The target was the PaRep2b protein of Thermoproteaceae, or possibly one domain of it. The binding site combined strands and loops with an acidic helix near the C terminus, and the binder was a 122-residue nanobody.

Target sequence: MGGREHVVKVIDGSAEFDVGRGGKILLRIKITAEVDGVRSEYEITFGRYGRINAALGFAYASANAPGGREADAKRFSALVKSLTGEEPRVYRINNSRIMMECGRKHLDGFKRYAELADTIAKWLEETGR

Starting nanobody: QVQLVESGGGLVQAGGSLRLSCAASGRTSSLALMAWFRRAPGKEREFVAAIFVRFGKTYYTDSVKGRFTISRDHAKNTVSLQMNSLRPEDTAVYYCAALSRGSPNSLDGYSWGQGTRVTVSA

Predicted structure:
Amino acid sequence: MGGREHVVKVIDGSAEFDVGRGGKILLRIKITAEVDGVRSEYEITFGRYGRINAALGFAYASANAPGGREADAKRFSALVKSLTGEEPRVYRINNSRIMMECGRKHLDGFKRYAELADTIAKWLEETGR
Amino acid sequence: QVQLVESGGGLVQAGGSLRLSCAASGRTSSLALMAWFRRAPGKEREFVAAIFVRFGKTYYTDSVKGRFTISRDHAKNTVSLQMNSLRPEDTAVYYCAALSRGSPNSLDGYSWGQGTRVTVSA
Repeated sequence: MGGREHVVKVIDGSAEFDVGRGGKILLRIKITAEVDGVRSEYEITFGRYGRINAALGFAYASANAPGGREADAKRFSALVKSLTGEEPRVYRINNSRIMMECGRKHLDGFKRYAELADTIAKWLEETGR
Repeated sequence: QVQLVESGGGLVQAGGSLRLSCAASGRTSSLALMAWFRRAPGKEREFVAAIFVRFGKTYYTDSVKGRFTISRDHAKNTVSLQMNSLRPEDTAVYYCAALSRGSPNSLDGYSWGQGTRVTVSA
């Protein structure tokens, strides 16, 4: 954390509700950013999961990104840490997929941004206990 | 506890239209979402359309966009599904469903109506 530095430039951000195939109320956060000179659109999708109705967000690293999935996951992690103060958890799933997981603390961090705040607050209210 | 009653199903030729209605009663003050799901023979229930009760925003599965319109009569806690340009693959039992704020965010969290059958003939 303290010994690694990345250059993060956020260009745009938006948040939007969606409804998944199983009727799950979703929150899609899209951030266009340049991370270490690579411009990309990053999307993380939040839902409520488990018996505690936990707010969890998931994203997958792109094989087509510069440097492949590993580099894409590192840039995503840097972006999330820059915006929220916390790195996501990173999981390697089978031999070919990398998933990044954010929790409520990351979502609360995203909520500090004006472009995202209202939609995140509404999503928490509509899906919360 | 929310009770949901559907109506409006029936037999229609391809290219035709039907309007489904769903009346909600009981504990409706905390509803977040009202929705339509459908189940074709031999298939699982699938989401069709939804409307957020407080915000009025609507959502549709891709296969019905531009053909189906969900709407809500806020005075009567009634949701409707206008189905235009119907196709044989729209044949299903259509279920009205409602999700309260804070309920599990899954099919198990919805209250369900009994269903109304829609048959679209070629």

Residues are numbered sequentially along each chain, not by an antibody scheme. All structures and binding outcomes were computed, and none was measured.

In the starting model, binder Leu33, Phe47, Phe52, Tyr59 and Leu99 covered a hydrophobic patch formed by target Phe17, Val19 and Ile25. Binder Tyr59, Asn105 and Tyr110 hydrogen-bonded to the target's strands, while binder Arg54, Phe55 and Arg101 met the helix.

## Mutant 1: positions 32 and 101

Arginine in place of Ala32, with tyrosine in place of Arg101, was predicted to destabilize the complex. Both original residues had rested against target Glu126, and the mutant could not be placed confidently. Arginine might seem suited to this acidic surface, but it may have been too large for the alanine's space, and a positive charge was removed at 101.

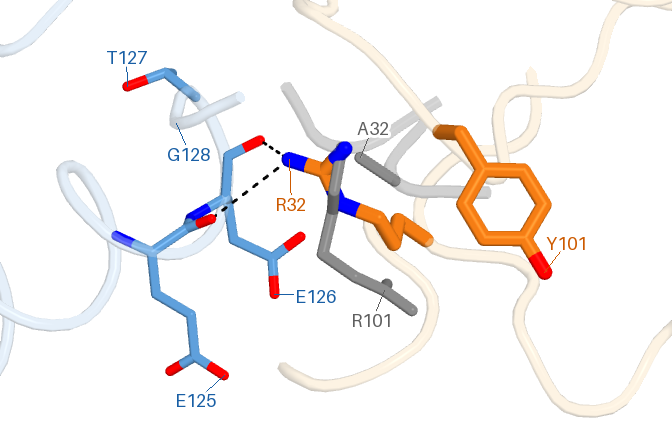
Arginine in place of Ala32 and tyrosine in place of Arg101, with old side chains gray, new ones orange and target Glu125 to Gly128 blue. Only one of the repeated predictions is pictured each time, with dashes for its possible hydrogen bonds; a bond that most other predictions lack is treated as absent in the text.

## Mutant 2: positions 33 and 103

For phenylalanine in place of Leu33 and leucine in place of Ser103, predicted binding was down. Binder Leu33 had packed against target Ile25, whereas Ser103 only grazed target Asn53. Both side chains grew, so crowding was plausible, but there was no reliable pose to confirm it.

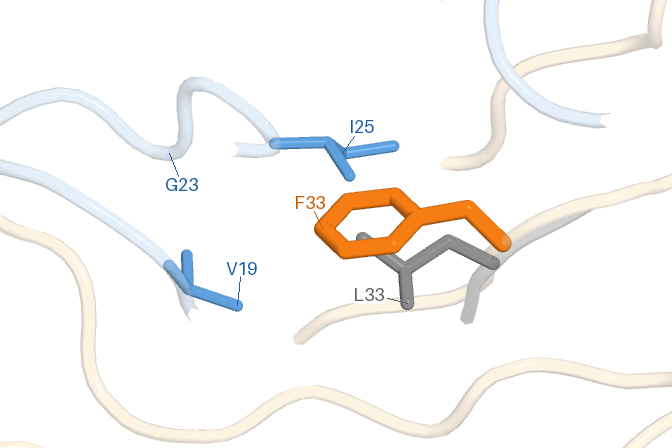
Phenylalanine in place of Leu33, with target Val19, Gly23 and Ile25.

## Mutant 3: positions 55 and 105

When the binder carried lysine in place of Phe55 and isoleucine in place of Asn105, modelled binding fell. Phe55 had lain against target Lys122 and Glu126. Asn105 had nestled among target Lys24, Ile25 and Arg48, bonding through its backbone to Lys24 and through its side chain to the Ile25 backbone. The new pose was uncertain, but an isoleucine side chain cannot supply that second bond.

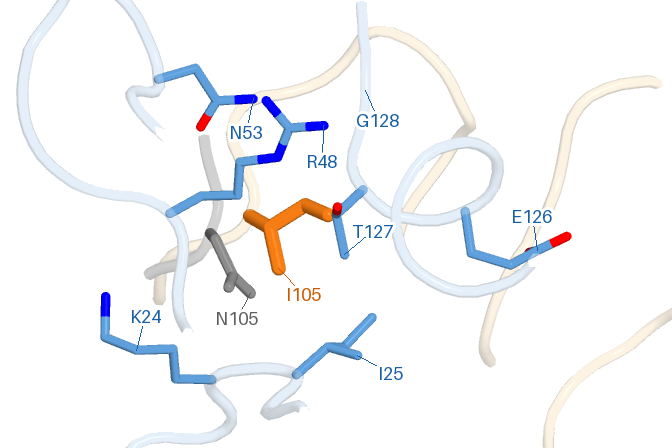
Isoleucine in place of Asn105, overlaid on the earlier pose with target Lys24, Ile25 and Arg48.

## Mutant 4: positions 55 and 105

With isoleucine in place of Phe55 and phenylalanine in place of Asn105, the predicted interaction was undermined. No dependable arrangement emerged. Position 55 stayed hydrophobic this time, but the amide at 105 was again lost, a possible common cause that neither mutant isolated.

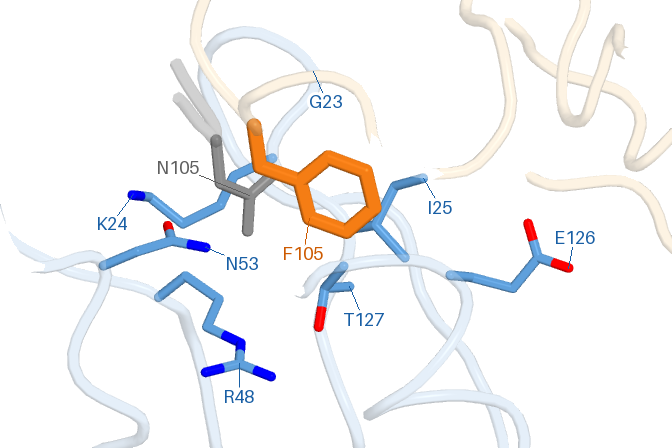
Phenylalanine in place of Asn105, with target Lys24, Ile25 and Arg48.

## Mutant 5: position 104

The mutant with arginine in place of Pro104 was predicted to gain affinity and became the running best. The proline had brushed target Asn53, the arginine found no lasting partner, and a backbone hydrogen bond between binder Gly102 and target Gly128 disappeared. These contacts did not explain the gain, although removing proline may have freed the CDR3 backbone.

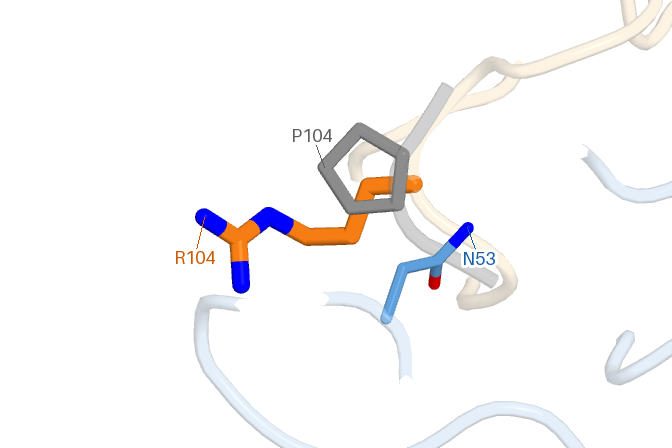
Arginine in place of Pro104, with target Asn53.

## Mutant 6: positions 55 and 101

Lysine in place of both Phe55 and Arg101 greatly destabilized the modelled complex. In the running best, Phe55 leaned on target Phe17 and Arg101 on target Glu126, but the mutant's placement was unresolved. The charge at 101 was preserved, so loss of the ring, loss of the guanidinium group or the added charge at 55 may have mattered.

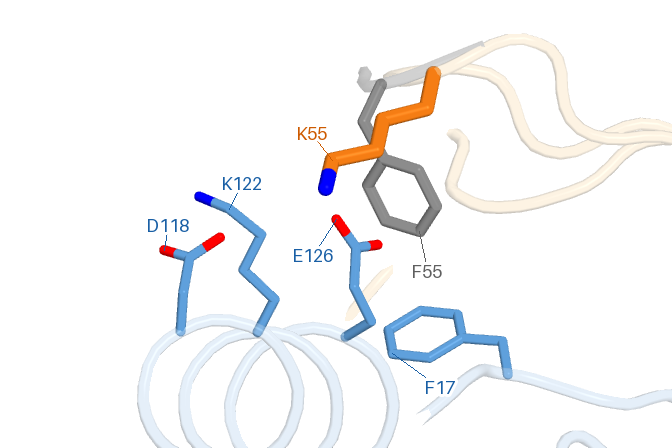
Lysine in place of Phe55, with target Phe17, Asp118, Lys122 and Glu126.

## Mutant 7: positions 52 and 105

For tyrosine in place of Phe52 and arginine in place of Asn105, computed binding was sharply down. Phe52 had covered target Phe17 and Ile25, where a hydroxyl could be costly to bury. Arginine at 105 replaced a small hydrogen-bonding residue with a long cation near target Lys24 and Arg48. Without a trustworthy pose, both explanations remained tentative.

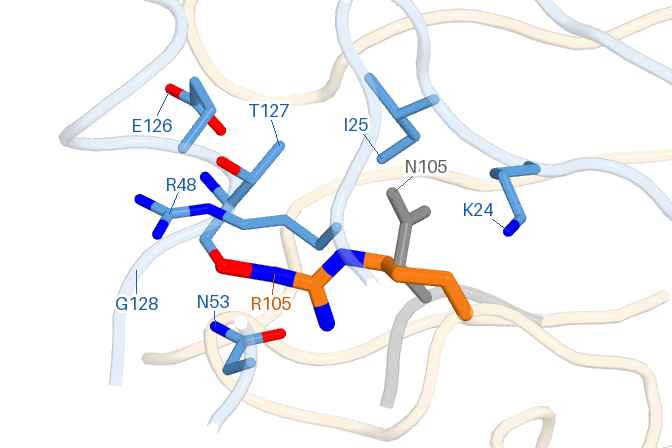
Arginine in place of Asn105, with target Lys24, Ile25 and Arg48.

## Mutant 8: positions 59 and 110

When glutamate was put in place of Tyr59 and phenylalanine in place of Tyr110, predicted binding dropped steeply. The tyrosines had hydrogen-bonded to the backbones of target Phe17 and Gly23, respectively, and both hydroxyls were now gone. Glutamate may also have been repelled by target Asp18, though no convincing complex was obtained.

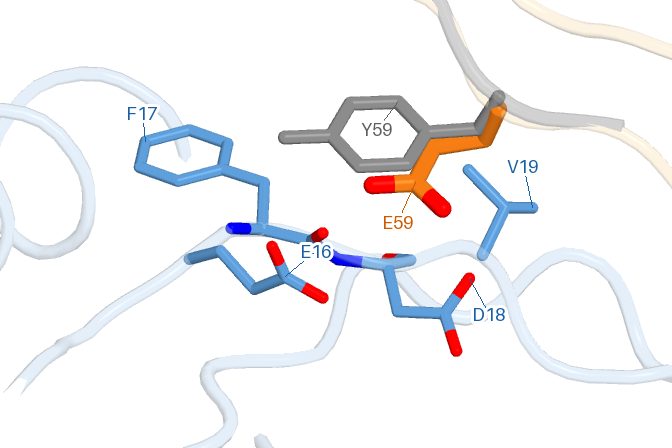
Glutamate in place of Tyr59, overlaid on the earlier pose with target Glu16 to Val19.

## Mutant 9: positions 55 and 107

Tyrosine in place of Phe55 and glutamine in place of Leu107 reinforced the predicted interaction, and both were carried forward. Tyr55 kept the contact with target Phe17 and also reached target Lys122 and Glu126, a mixed surface that plausibly suited a ring with a polar tip. Gln107 largely withdrew from target Gly22, which binder Phe37 now contacted.

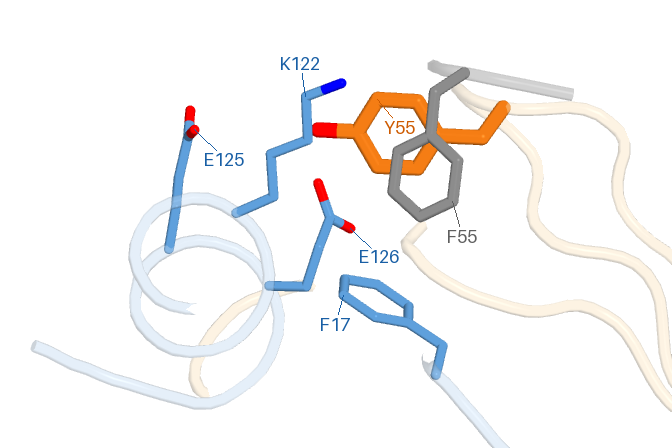
Tyrosine in place of Phe55, with target Phe17, Lys122 and Glu126.

## Mutant 10: position 55

The mutant with valine in place of Tyr55 was expected to lose much of its affinity. It had no well-defined pose. A short, branched side chain probably could not span target Phe17, Lys122 and Glu126 as the ring had.

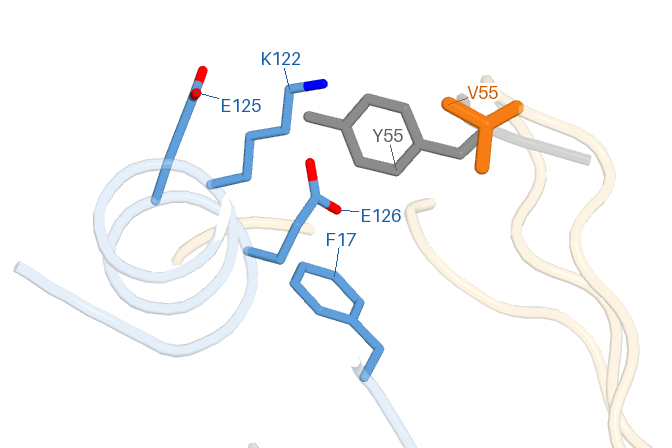
Valine in place of Tyr55, overlaid on the earlier pose with target Phe17, Lys122 and Glu126.

## Mutant 11: positions 54 and 106

Phenylalanine in place of Arg54, with arginine in place of Ser106, strongly destabilized the predicted complex. Arg54 had formed salt bridges with target Glu125 and Glu126, whereas Ser106 had no persistent contact. Losing the bridges was the simplest explanation, but the new geometry was uncertain and bulk at 106 could have contributed.

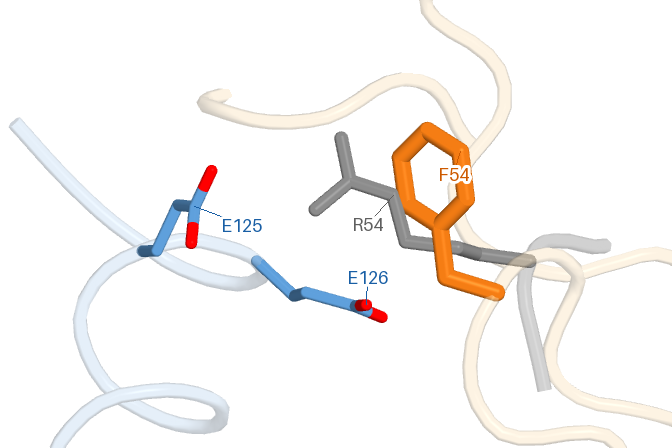
Phenylalanine in place of Arg54, with target Glu125 and Glu126.

## Mutant 12: position 55

When phenylalanine was restored in place of Tyr55, modelled binding went down. The ring still met target Phe17 and Glu126 but no longer Lys122. Because binder Gln107 was retained, this comparison isolated a benefit of the tyrosine hydroxyl.

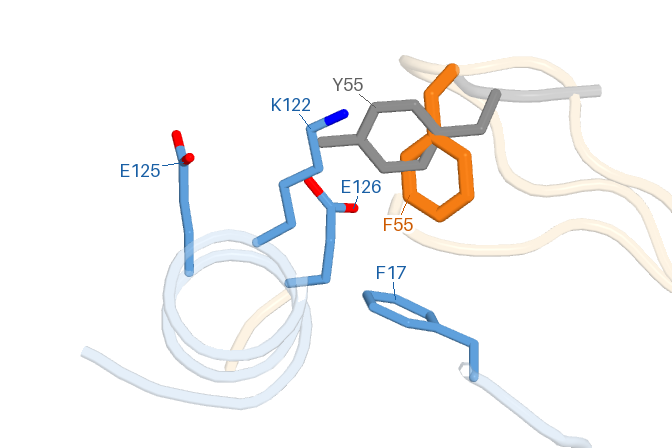
Phenylalanine in place of Tyr55, with target Phe17, Lys122 and Glu126.

## Mutant 13: positions 54 and 104

With serine in place of Arg54 and alanine in place of Arg104, the computed interaction was severely undermined. In the running best, Arg54 paired with the helix glutamates, and Arg104 by now hydrogen-bonded to the backbone of target Gly50. The mutant could not be positioned reliably, and neither short replacement was likely to reach those partners.

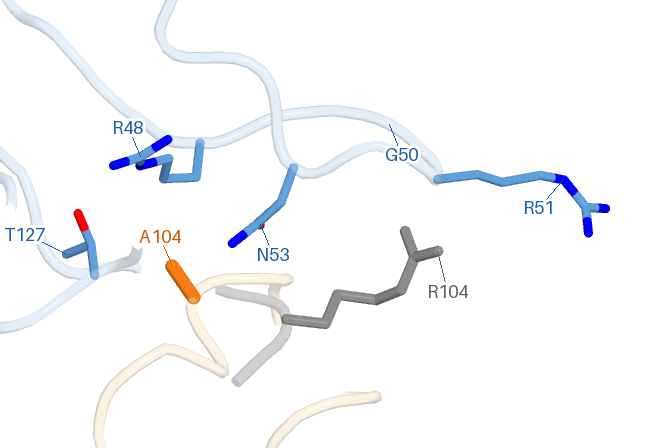
Alanine in place of Arg104, overlaid on the earlier pose with target Gly50, Arg51 and Asn53.

## Mutant 14: positions 52 and 106

The mutant with leucine in place of Phe52 and glycine in place of Ser106 showed a large predicted gain in affinity and became the running best. Leu52 kept target Phe17 but gave up Val19 and Ile25, while Gly106 lightly touched target Gly22 and Lys24. Elsewhere, binder Ala50 gained contact with target Val19, and binder Arg101 formed a salt bridge with target Glu126. The smaller residues may have allowed closer seating, though their contributions were not separated.

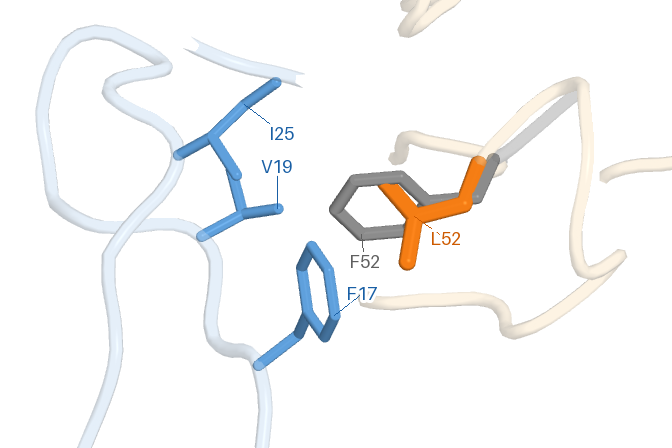
Leucine in place of Phe52, with target Phe17, Val19 and Ile25.

## Mutant 15: positions 55 and 101

Aspartate in place of Tyr55, with tyrosine in place of Arg101, was predicted to destabilize the complex greatly. Asp55 lost the contacts with target Lys122 and Glu126, and Tyr101 touched Glu126 without a salt bridge. Also lost were the bridge from binder Arg54 to target Glu125 and the backbone hydrogen bonds from binder Gly102 and Asn105 to target Glu126 and Lys24. A more negative binder surface probably matched the acidic helix poorly.

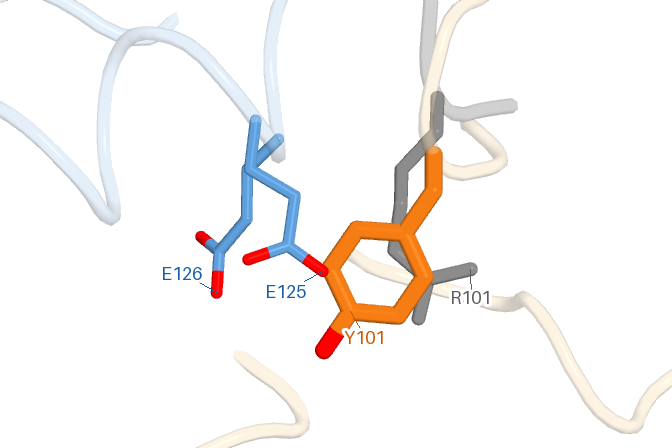
Tyrosine in place of Arg101, with target Glu125 and Glu126.

## Mutant 16: positions 55 and 105

For tryptophan in place of Tyr55 and aspartate in place of Asn105, predicted binding was far lower. Trp55 retained target Lys122 but exchanged Glu126 for Phe17. Asp105 formed a salt bridge with target Lys24 but lacked the asparagine's hydrogen bonds and packing. The new charge pair apparently did not compensate for the combined changes.

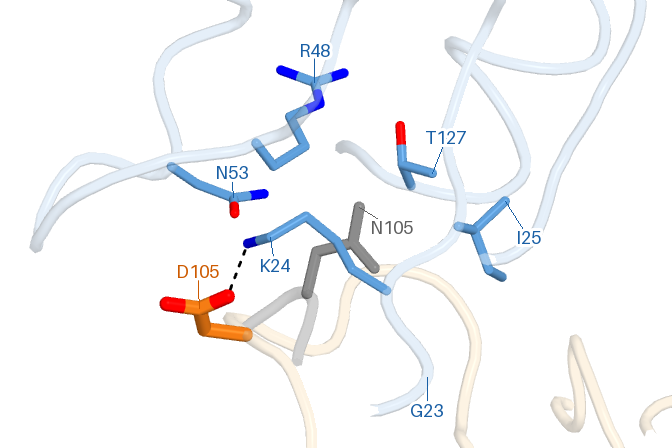
Aspartate in place of Asn105, with target Lys24, Ile25 and Arg48.

## Overall ranking and target preferences

Mutant 14 ranked highest, with a confidently modelled interface and predicted binding far above that of the start. It differed from the starting nanobody by Leu52, Tyr55, Arg104, Gly106 and Gln107.

Final sequence: QVQLVESGGGLVQAGGSLRLSCAASGRTSSLALMAWFRRAPGKEREFVAAILVRYGKTYYTDSVKGRFTISRDHAKNTVSLQMNSLRPEDTAVYYCAALSRGSRNGQDGYSWGQGTRVTVSA

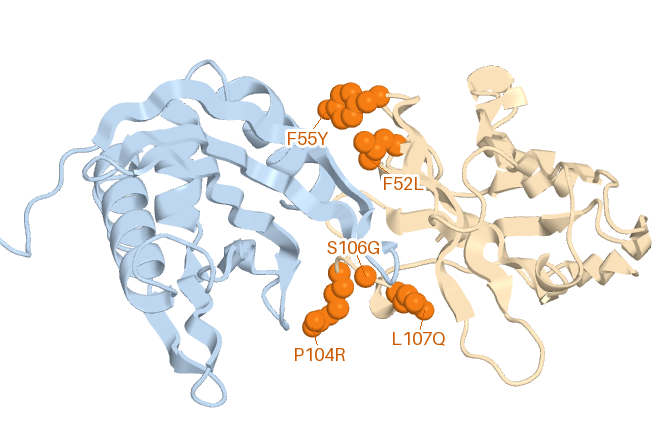
The final complex, with the target pale blue, the binder pale orange and side chains that differ from the start as orange spheres.

At the helix, the predictions favored arginines at binder positions 54 and 101, facing the target's glutamates, and tyrosine at 55, which outranked phenylalanine and valine in single mutations. Along the strands, they favored hydrophobic cover from binder Leu33, Phe47, Ala50, Leu52 and Leu99, with Tyr59, Asn105 and Tyr110 hydrogen-bonding to the target backbone. Binder Lys57 added a salt bridge to target Glu16 but was never varied. Arginine was preferred to proline at 104, and leucine at 52 was favored together with glycine at 106.

The predictions argued against a nonaromatic residue at 55, loss of the arginines facing the helix, replacement of Asn105 and removal of the tyrosines at 59 and 110. Most of these cautions rested on paired mutations, so they applied more firmly to the combinations than to any one residue.